# Nanobody mutations at the interface with a DUF2513 domain-containing protein

The target was a DUF2513 domain-containing protein from Alphaproteobacteria.

Target sequence: MKNDVELTKTILRKIRDRADTSPKELQIEGFDPELVARHVERLHDDGLIVGTRFRTYDSPADRVLVRDLTTDGHLFLNAIETGDVWARIKAALSPSEIGSISLRELGDIARELASKAIKKKMGLD

Starting nanobody, numbered sequentially along the chain: QVQLVESGGGLVQAGGSLRLSCAASGFTLDRYITYWYRQAPGKEREWVAAISYTGRDTEYADSVKGRFTISRDNAKNTVYLQMNSLKPEDTAVYYCYVNLGKEYWGQGTQVTVSA

The predicted pose of the binder on its target:
């Protein structure tokens, strides 16, 4: 399954903006519920989401009852939202390249870019 | 219009049983996972149980495992929660919940378990 970073960002933002930590399945209006479930399962497996996995054989993806972002999930979202980090990733990588790298690798790249941007602003480069 | 209506709540003594129903209208439950939640006074709403859309897969919160059974009847567009060996700690308003891209909660049904 291709990695859709825009959908991933939308998912993480929705979790961050929730009023409570009650575990719930996440769905995004206008998106295929199965596609959303696959992304959420991957985010949970990658350690970005706190939740309870509901194993189901009725569909290709297990459901995750989402509570919150992990520390790594917050860091990832903050990094891709920092300045022009996401715009820089999109300018340097084709859509095919972005879709083929792992969320862990993309998170590492985003955090490095965010760190470099902050250091440059502070004169530490 | 999407609607979930819970019923079957009431007052019961500890050790007793109740069966809750969640009837859905405006959509069919056979494409969605259905959940039971509960909320005791002064506490956050907590998850209780989930059932897959065919009923093949179920999962429970640790606090209710072995005592509660979730089931479904797709022909009646209804999900059930059989609650056995009830404890005072099970006292709460019980809600059914689905996420269709937008969240839908029932109005809730009160369960009160006396010591």
């Amino acid at each position: 399954m291709k990695n859709d970073v825009e959908l991933t960002k939308t998912i993480l933002r929705k979790i961050r903006d929730r009023a409570d930590t009650s575990p719930k399945e996440l769905q995004i209006e206008g998106f295929d519920p199965e596609l959303v479930a696959r992304h959420v399962e991957r985010l949970h497996d990658d350690g970005l989401i706190v939740g309870t996995r509901f194993r189901t054989y009725d569909s290709p993806a297990d459901r995750v009852l989402v509570r919150d972002l992990t520390t790594d999930g917050h860091l990832f979202l903050n990094a891709i939202e920092t300045g022009d980090v996401w715009a820089r990733i999109k300018a340097a990588l084709s859509p095919s390249e972005i879709g083929s790298i792992s969320l862990r690798e993309l998170g590492d790249i985003a955090r490095e870019l965010a760190s470099k941007a902050i250091k440059k602003k502070m004169g530490l480069d | 219009q999407v609607q979930l209506v819970e019923s079957g709540g009431g007052l019961v003594q500890a050790g007793g049983s109740l069966r809750l129903s969640c009837a859905a209208s405006g959509f069919t439950l056979d494409r969605y996972i259905t959940y039971w939640y509960r909320q005791a006074p002064g506490k956050e709403r907590e998850w209780v149980a989930a059932i897959s859309y065919t009923g093949r897969d179920t999962e429970y919160a640790d606090s209710v495992k072995g005592r509660f059974t979730i089931s479904r009847d797709n022909a009646k567009n209804t999900v059930y929660l059989q609650m056995n060996s009830l404890k005072p700690e099970d006292t709460a308003v019980y809600y059914c919940y689905v996420n269709l891209g937008k969240e839908y909660w029932g109005q809730g049904t009160q369960v009160t378990v006396s010591a």

All structures were modelled, and every binding outcome is a prediction drawn from those models rather than a measurement.

## CDR2 and CDR3

The first design combined T54→S in CDR2 with L100→Y in CDR3 and scored above the starting nanobody. Whereas T54 had made no stable contact, S54 hydrogen-bonded to target D58 through both backbone and side chain. The backbones of binder R45 and W47 also gained bonds to target S22. Position 100 had no lasting contact before or after, making serine the likelier contributor, although it was not tested alone. Both mutations were carried forward.

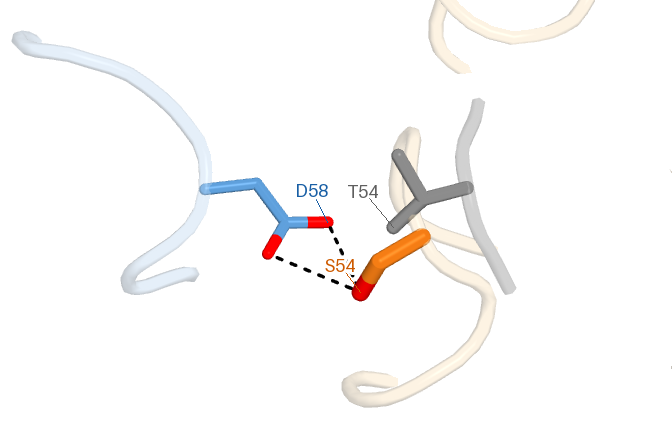
T54→S beside target D58, with the old side chain in gray, the new one in orange and target residues in blue. In every panel, a dashed line is a polar contact in that particular model; the text counts only contacts that most of the models share.

Y53→E with G55→P was predicted to weaken binding relative to the running best. Y53 had rested against target D58 and S59 and hydrogen-bonded to target D58 and R63; E53 met only target T56. Proline lost the glycine's marginal contact with target D58. A carboxylate may be unwelcome near that aspartate, and proline may have constrained the loop.

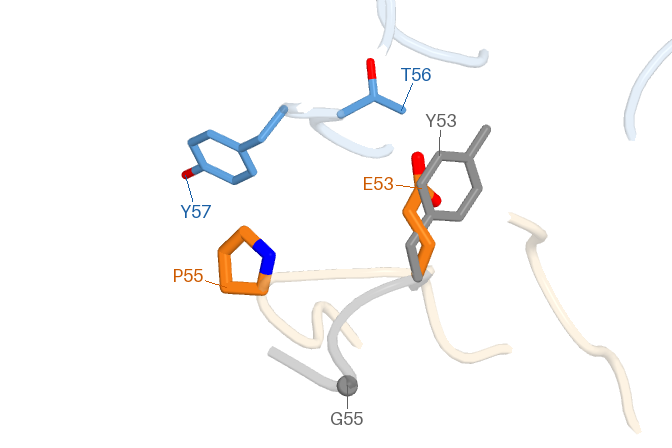
Y53→E and G55→P near target T56 and Y57, with the old binder superposed on the new pose.

The design carrying D57→M and N99→Q scored far below the running best. Binder D57 had hydrogen-bonded to target T56 and the backbone of target Y57, whereas methionine simply lay against target F54 and R55. Q99 kept contact with target Q27 but lost the asparagine's bonds to target E25 and L26. Either set of losses could have contributed.

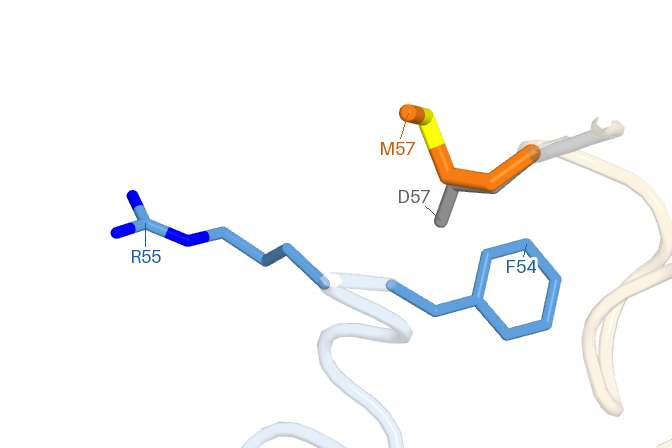
D57→M near target F54 and R55, with the old binder superposed on the new pose.

Pairing Y53→G with D57→N was predicted to weaken binding greatly. The nanobody could not be placed reliably, so its new contacts are unknown. Glycine removed the ring that had lain against target D58 and S59, and asparagine replaced a hydrogen-bonding carboxylate with a neutral amide, possibly loosening CDR2 from both positions.

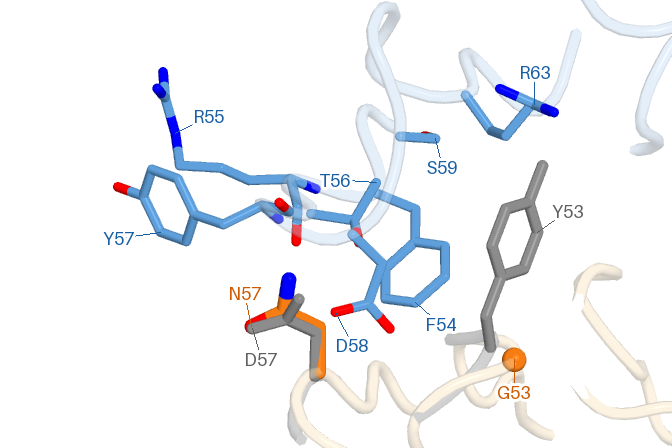
Y53→G and D57→N overlaid on the earlier pose, near target F54 to S59 and R63.

Y97→W and N99→L together scored about level with the running best and were not retained. Tryptophan contacted target K24 as tyrosine had. Leucine stayed against target E25 and Q27 without the asparagine's hydrogen bonds, which suggests that those bonds were dispensable and that D57→M may have mattered more than N99→Q in their shared design.

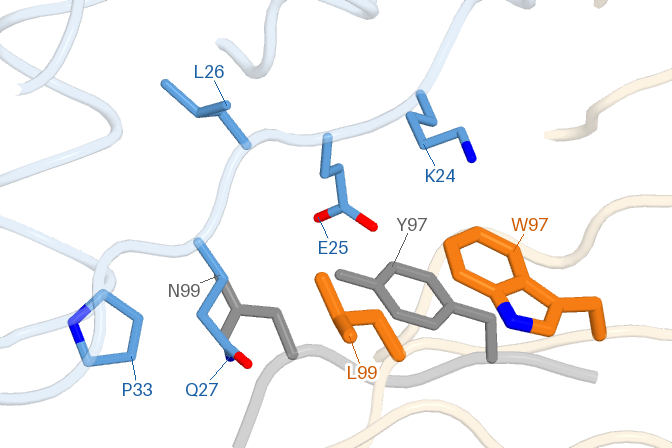
Y97→W and N99→L with target K24 to Q27 and P33.

## CDR1 and the neighbouring loops

With Y35→M and G101→S, the design fell far below the running best, and no dependable binding mode emerged. In CDR1, Y35 had hydrogen-bonded to target E25 and packed against target E25 and L65, a dual role for which methionine lacks the hydroxyl and ring. The backbone of binder G101 had bonded to target Q27, an arrangement that an added side chain might disturb.

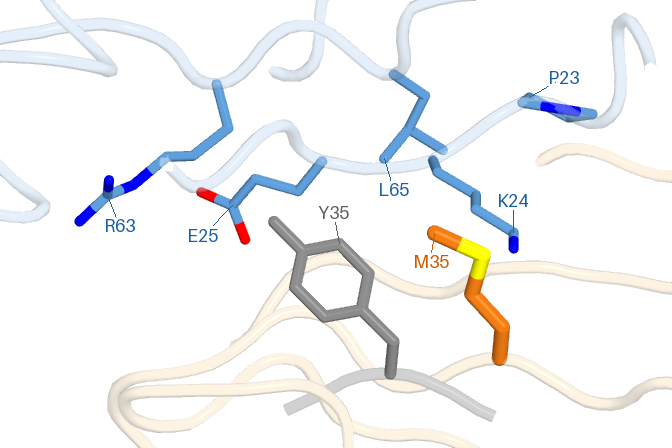
Y35→M with target P23, K24, E25, R63 and L65.

I33→Q with S52→N left predicted binding essentially unchanged, and the running best stood. Q33 preserved the contacts with target F54 and R63 and added a hydrogen bond to target S59. N52 still bonded to target D58, while its packing moved from target F54 to T56 and D58. Binder D57, however, lost its contact with target F54 and its bond to target T56, so gains and losses may have cancelled.

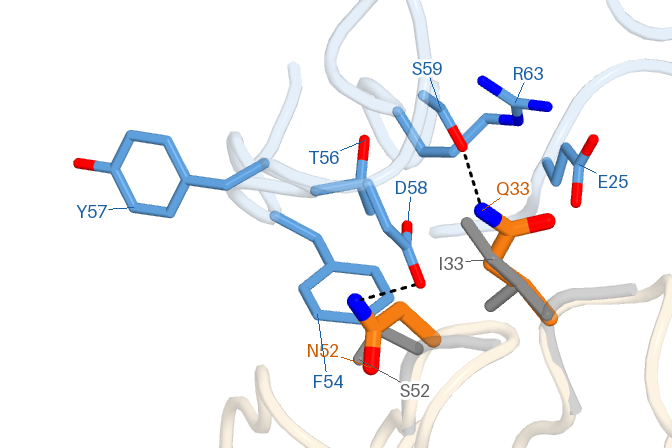
I33→Q and S52→N with target residues including F54, T56, D58, S59 and R63.

A design with A50→V and S54→G scored on a par with the running best and was not adopted. The larger valine reached target L65 as well as F54, while glycine gave up the serine's bonds to target D58. The nanobody shifted, and its R31 formed a salt bridge with that aspartate, perhaps compensating.

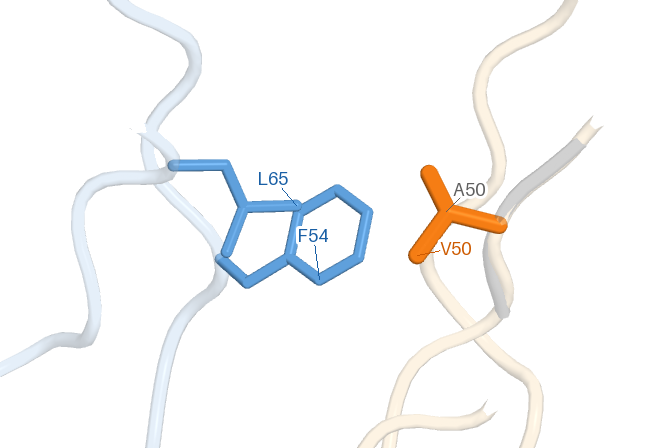
A50→V near target F54 and L65, with the old binder superposed on the new pose.

For D57→A with E103→K, the prediction was much weaker binding, without a trustworthy pose. Alanine could not supply the aspartate's side-chain hydrogen bonds. Binder E103 had formed a salt bridge with target K24, so reversing its charge probably turned attraction into repulsion, although the two effects were not separated.

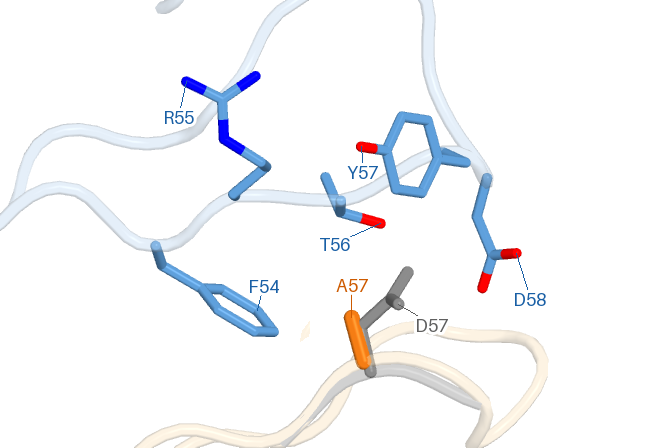
D57→A overlaid on the earlier pose, near target F54 to D58.

Y35→D combined with G101→Q scored far below the running best. The modelled complex was too uncertain to assign contacts. Aspartate would remove the ring from target L65 and bring a negative charge toward target E25, while glutamine might crowd the site where the glycine backbone had bonded to target Q27.

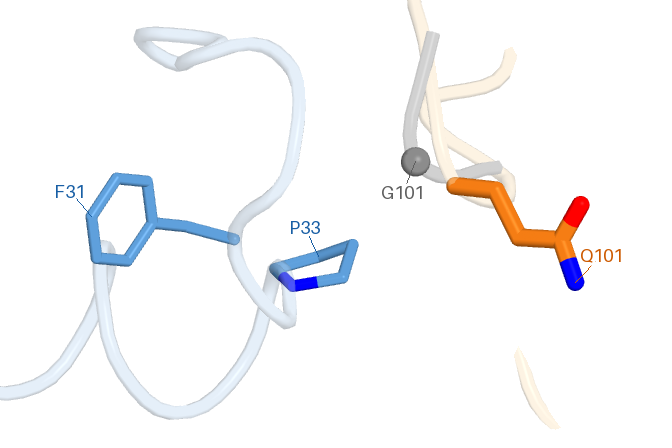
G101→Q overlaid on the earlier pose, near target F31 and P33.

## CDR2 and the target loop around D58

S52→T and R56→K were together predicted to weaken binding. T52 kept the bond to target D58 and the contact with target F54, adding packing against target T56 and D58. K56 only grazed target D58, where arginine had made no stable contact. Bonds from binder D57 to target T56 and from binder W47 to target S22 disappeared, but others formed, and the contacts do not clearly explain the decline.

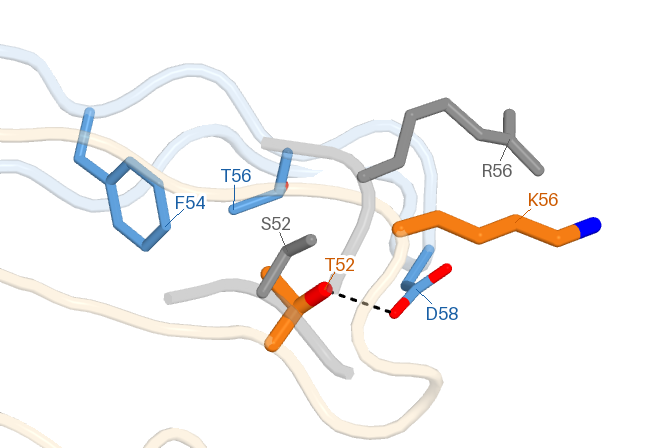
S52→T and R56→K with target F54, T56 and D58.

The design with I51→T and Y53→R scored above the running best. Position 51 barely reached target F54 in either form. R53 lost the tyrosine's bond to target R63 but kept its other contacts and added hydrogen bonds to target S59 and the backbone of target D58. A long, positively charged donor plausibly suits this acidic loop, though a contribution from T51 cannot be excluded. Both mutations entered the running best.

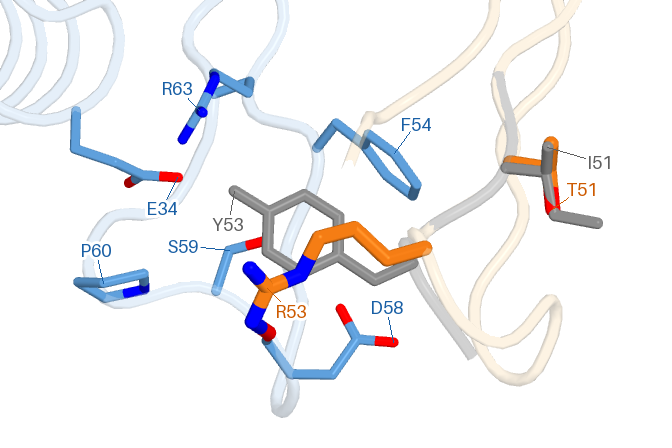
I51→T and Y53→R with target E34, F54, D58, S59, P60 and R63.

R53→Y with D57→Q was predicted to weaken binding sharply. Tyrosine recovered its bond to target R63 but made none of the arginine's bonds to target D58 and S59. Q57 merely touched target Y57, losing the aspartate's bond to that residue's backbone and its packing on target F54 and T56. Because tyrosine had served in an earlier running best, D57→Q probably accounted for part of the drop.

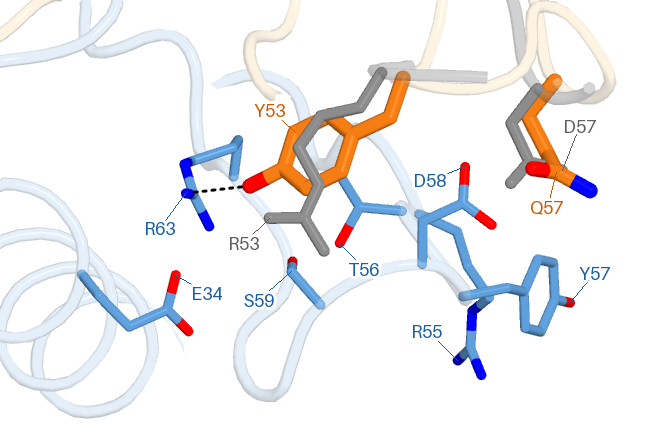
R53→Y and D57→Q with target E34, R55 to S59 and R63.

## Contacts around target E25, Q27 and D58

Y35→L with N99→S scored far below the running best. Leucine retained contact with target L65 and serine with target Q27, but both positions lost their hydrogen bonds and packing with target E25. Given the earlier tolerance of leucine at binder position 99, the missing tyrosine or the reduced packing seems a likelier cause than the missing asparagine bond.

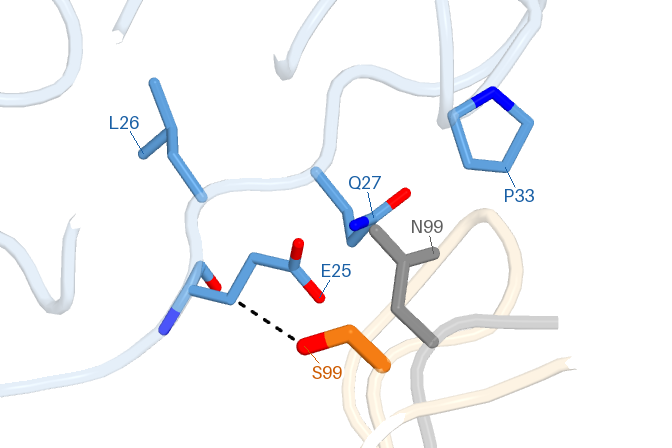
N99→S with target E25, L26, Q27 and P33.

Introducing R53→D and S54→N lowered predicted binding. The hydrogen bonds to target D58 and S59 vanished, leaving only glancing contacts with target T56 and Y57 in a shifted pose. Repulsion between the new aspartate and target D58 would be consistent with the earlier result for glutamate at binder position 53.

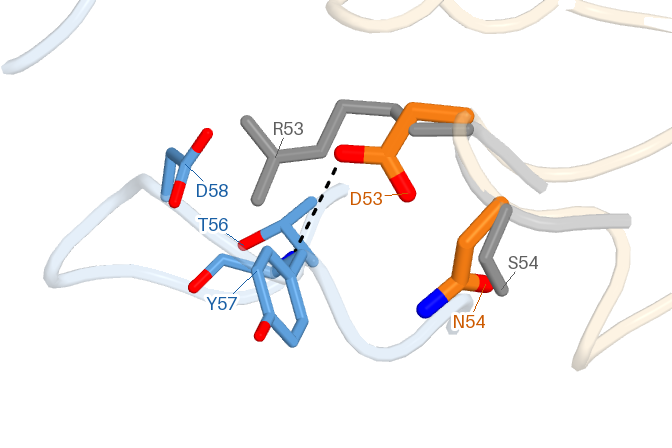
R53→D and S54→N near target T56, Y57 and D58, with the old binder superposed on the new pose.

The S52→Y and R56→M design scored far below the running best. Tyrosine lay against target F54 and T56 but lacked the serine's bond to target D58, and methionine lost the arginine's contact with target Y57. Extra bulk at position 52, or the removal of positive charge near the target's aspartate, may have been responsible.

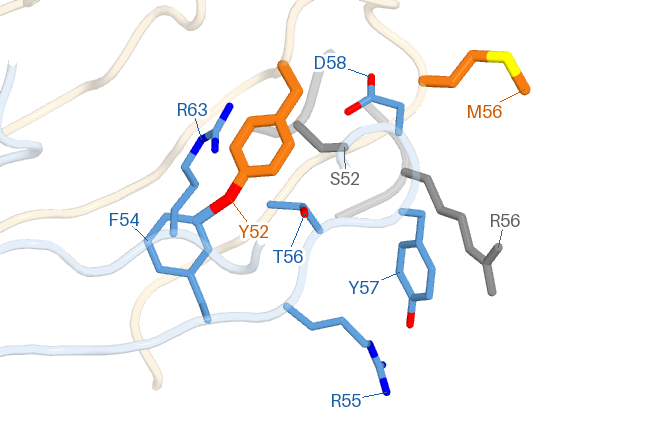
S52→Y and R56→M with target F54 to D58 and R63.

L29→D with N99→P was predicted to strengthen binding. Binder position 29 had no persistent contact in either form. Proline gave up the hydrogen bond to target E25 and contact with target P33 but remained against target E25 and Q27. Nearby, binder Y97 gained a bond to the backbone of target E25, binder K102 reached target E29, and binder E103 added a salt bridge with target K14. Proline may have held CDR3 in a favorable shape, although its effect was not isolated. Both mutations were kept.

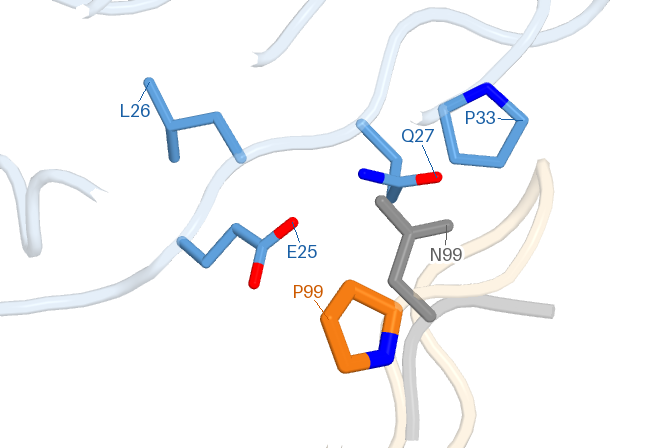
N99→P with target E25, L26, Q27 and P33.

T51→E together with E103→K scored far below the running best and yielded no reliable pose. T51 had only brushed target F54, whereas E103 had paired with target K14 and K24 and bonded to the backbone of target Q27. Both designs containing K103 fared very poorly, which points to repulsion by the target's lysines.

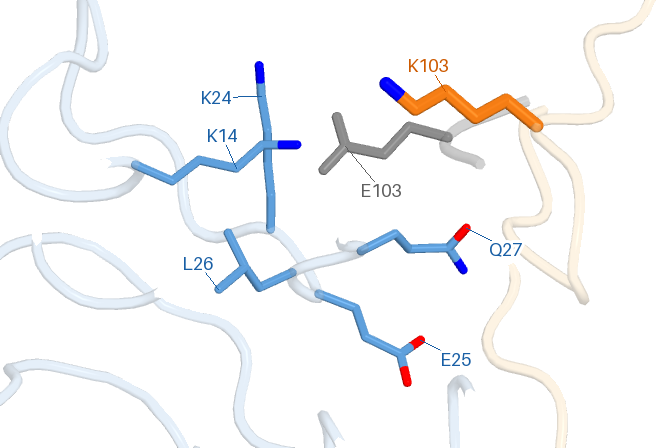
E103→K with target K14 and K24 to Q27.

R53→T with S54→D was predicted to weaken binding substantially. In the running best, R53 formed a salt bridge with target E34 and bonded to target D58 and S59, while S54 also held target D58. The replacements scarcely reached target T56 and Y57, and as the nanobody shifted, its Y35 lost hold of target E25. Removing the arginine while placing an acid near target D58 probably released this part of CDR2.

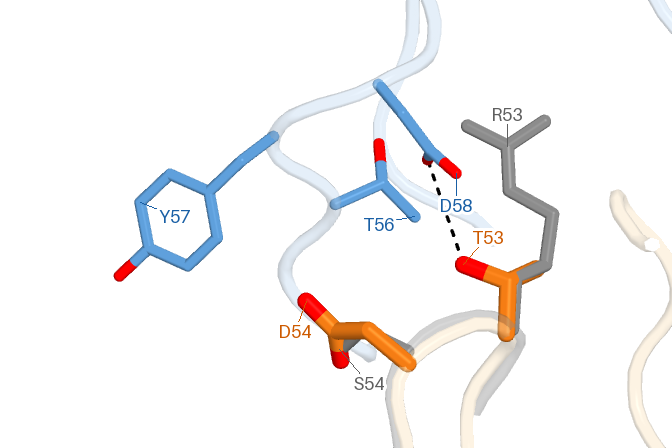
R53→T and S54→D near target T56, Y57 and D58, with the old binder superposed on the new pose.

## The interface as a whole

The best design overall carried L29→D, I51→T, Y53→R, T54→S, N99→P and L100→Y. It scored far above the starting nanobody, and its interface was modelled with confidence.

Final sequence: QVQLVESGGGLVQAGGSLRLSCAASGFTDDRYITYWYRQAPGKEREWVAATSRSGRDTEYADSVKGRFTISRDNAKNTVYLQMNSLKPEDTAVYYCYVPYGKEYWGQGTQVTVSA

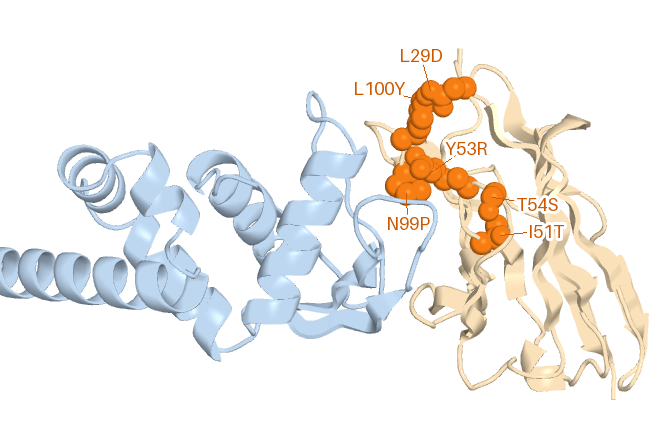
The final complex, with the target in pale blue, the binder in pale orange and side chains that differ from the start as orange spheres.

Because mutations came in pairs, preferences at single positions remain inferences. In CDR2, the predictions favored hydrogen-bond donors facing the target loop around D58: arginine at 53, which also reached target E34, and small polar residues such as serine at 52 and 54. They also favored keeping binder D57, which packed on target F54 and bonded to the backbone of target Y57. Despite its proximity to the like-charged target D58, every design that replaced it scored far lower.

In CDR1, the predictions favored tyrosine at 35, with a hydroxyl for target E25 and a ring for target L65. In CDR3, they favored an aromatic residue at 97 against target K24, proline at 99 against target E25 and Q27, glycine at 101 for the backbone bond to target Q27, and glutamate at 103 for target K14 and K24. Framework residues Y37 and R45 supported the interface along target S22 to K24.

The predictions argued against acidic or small residues at binder position 53, a bulky ring at 52, a positive charge at 103, and replacement of binder Y35, D57 or G101.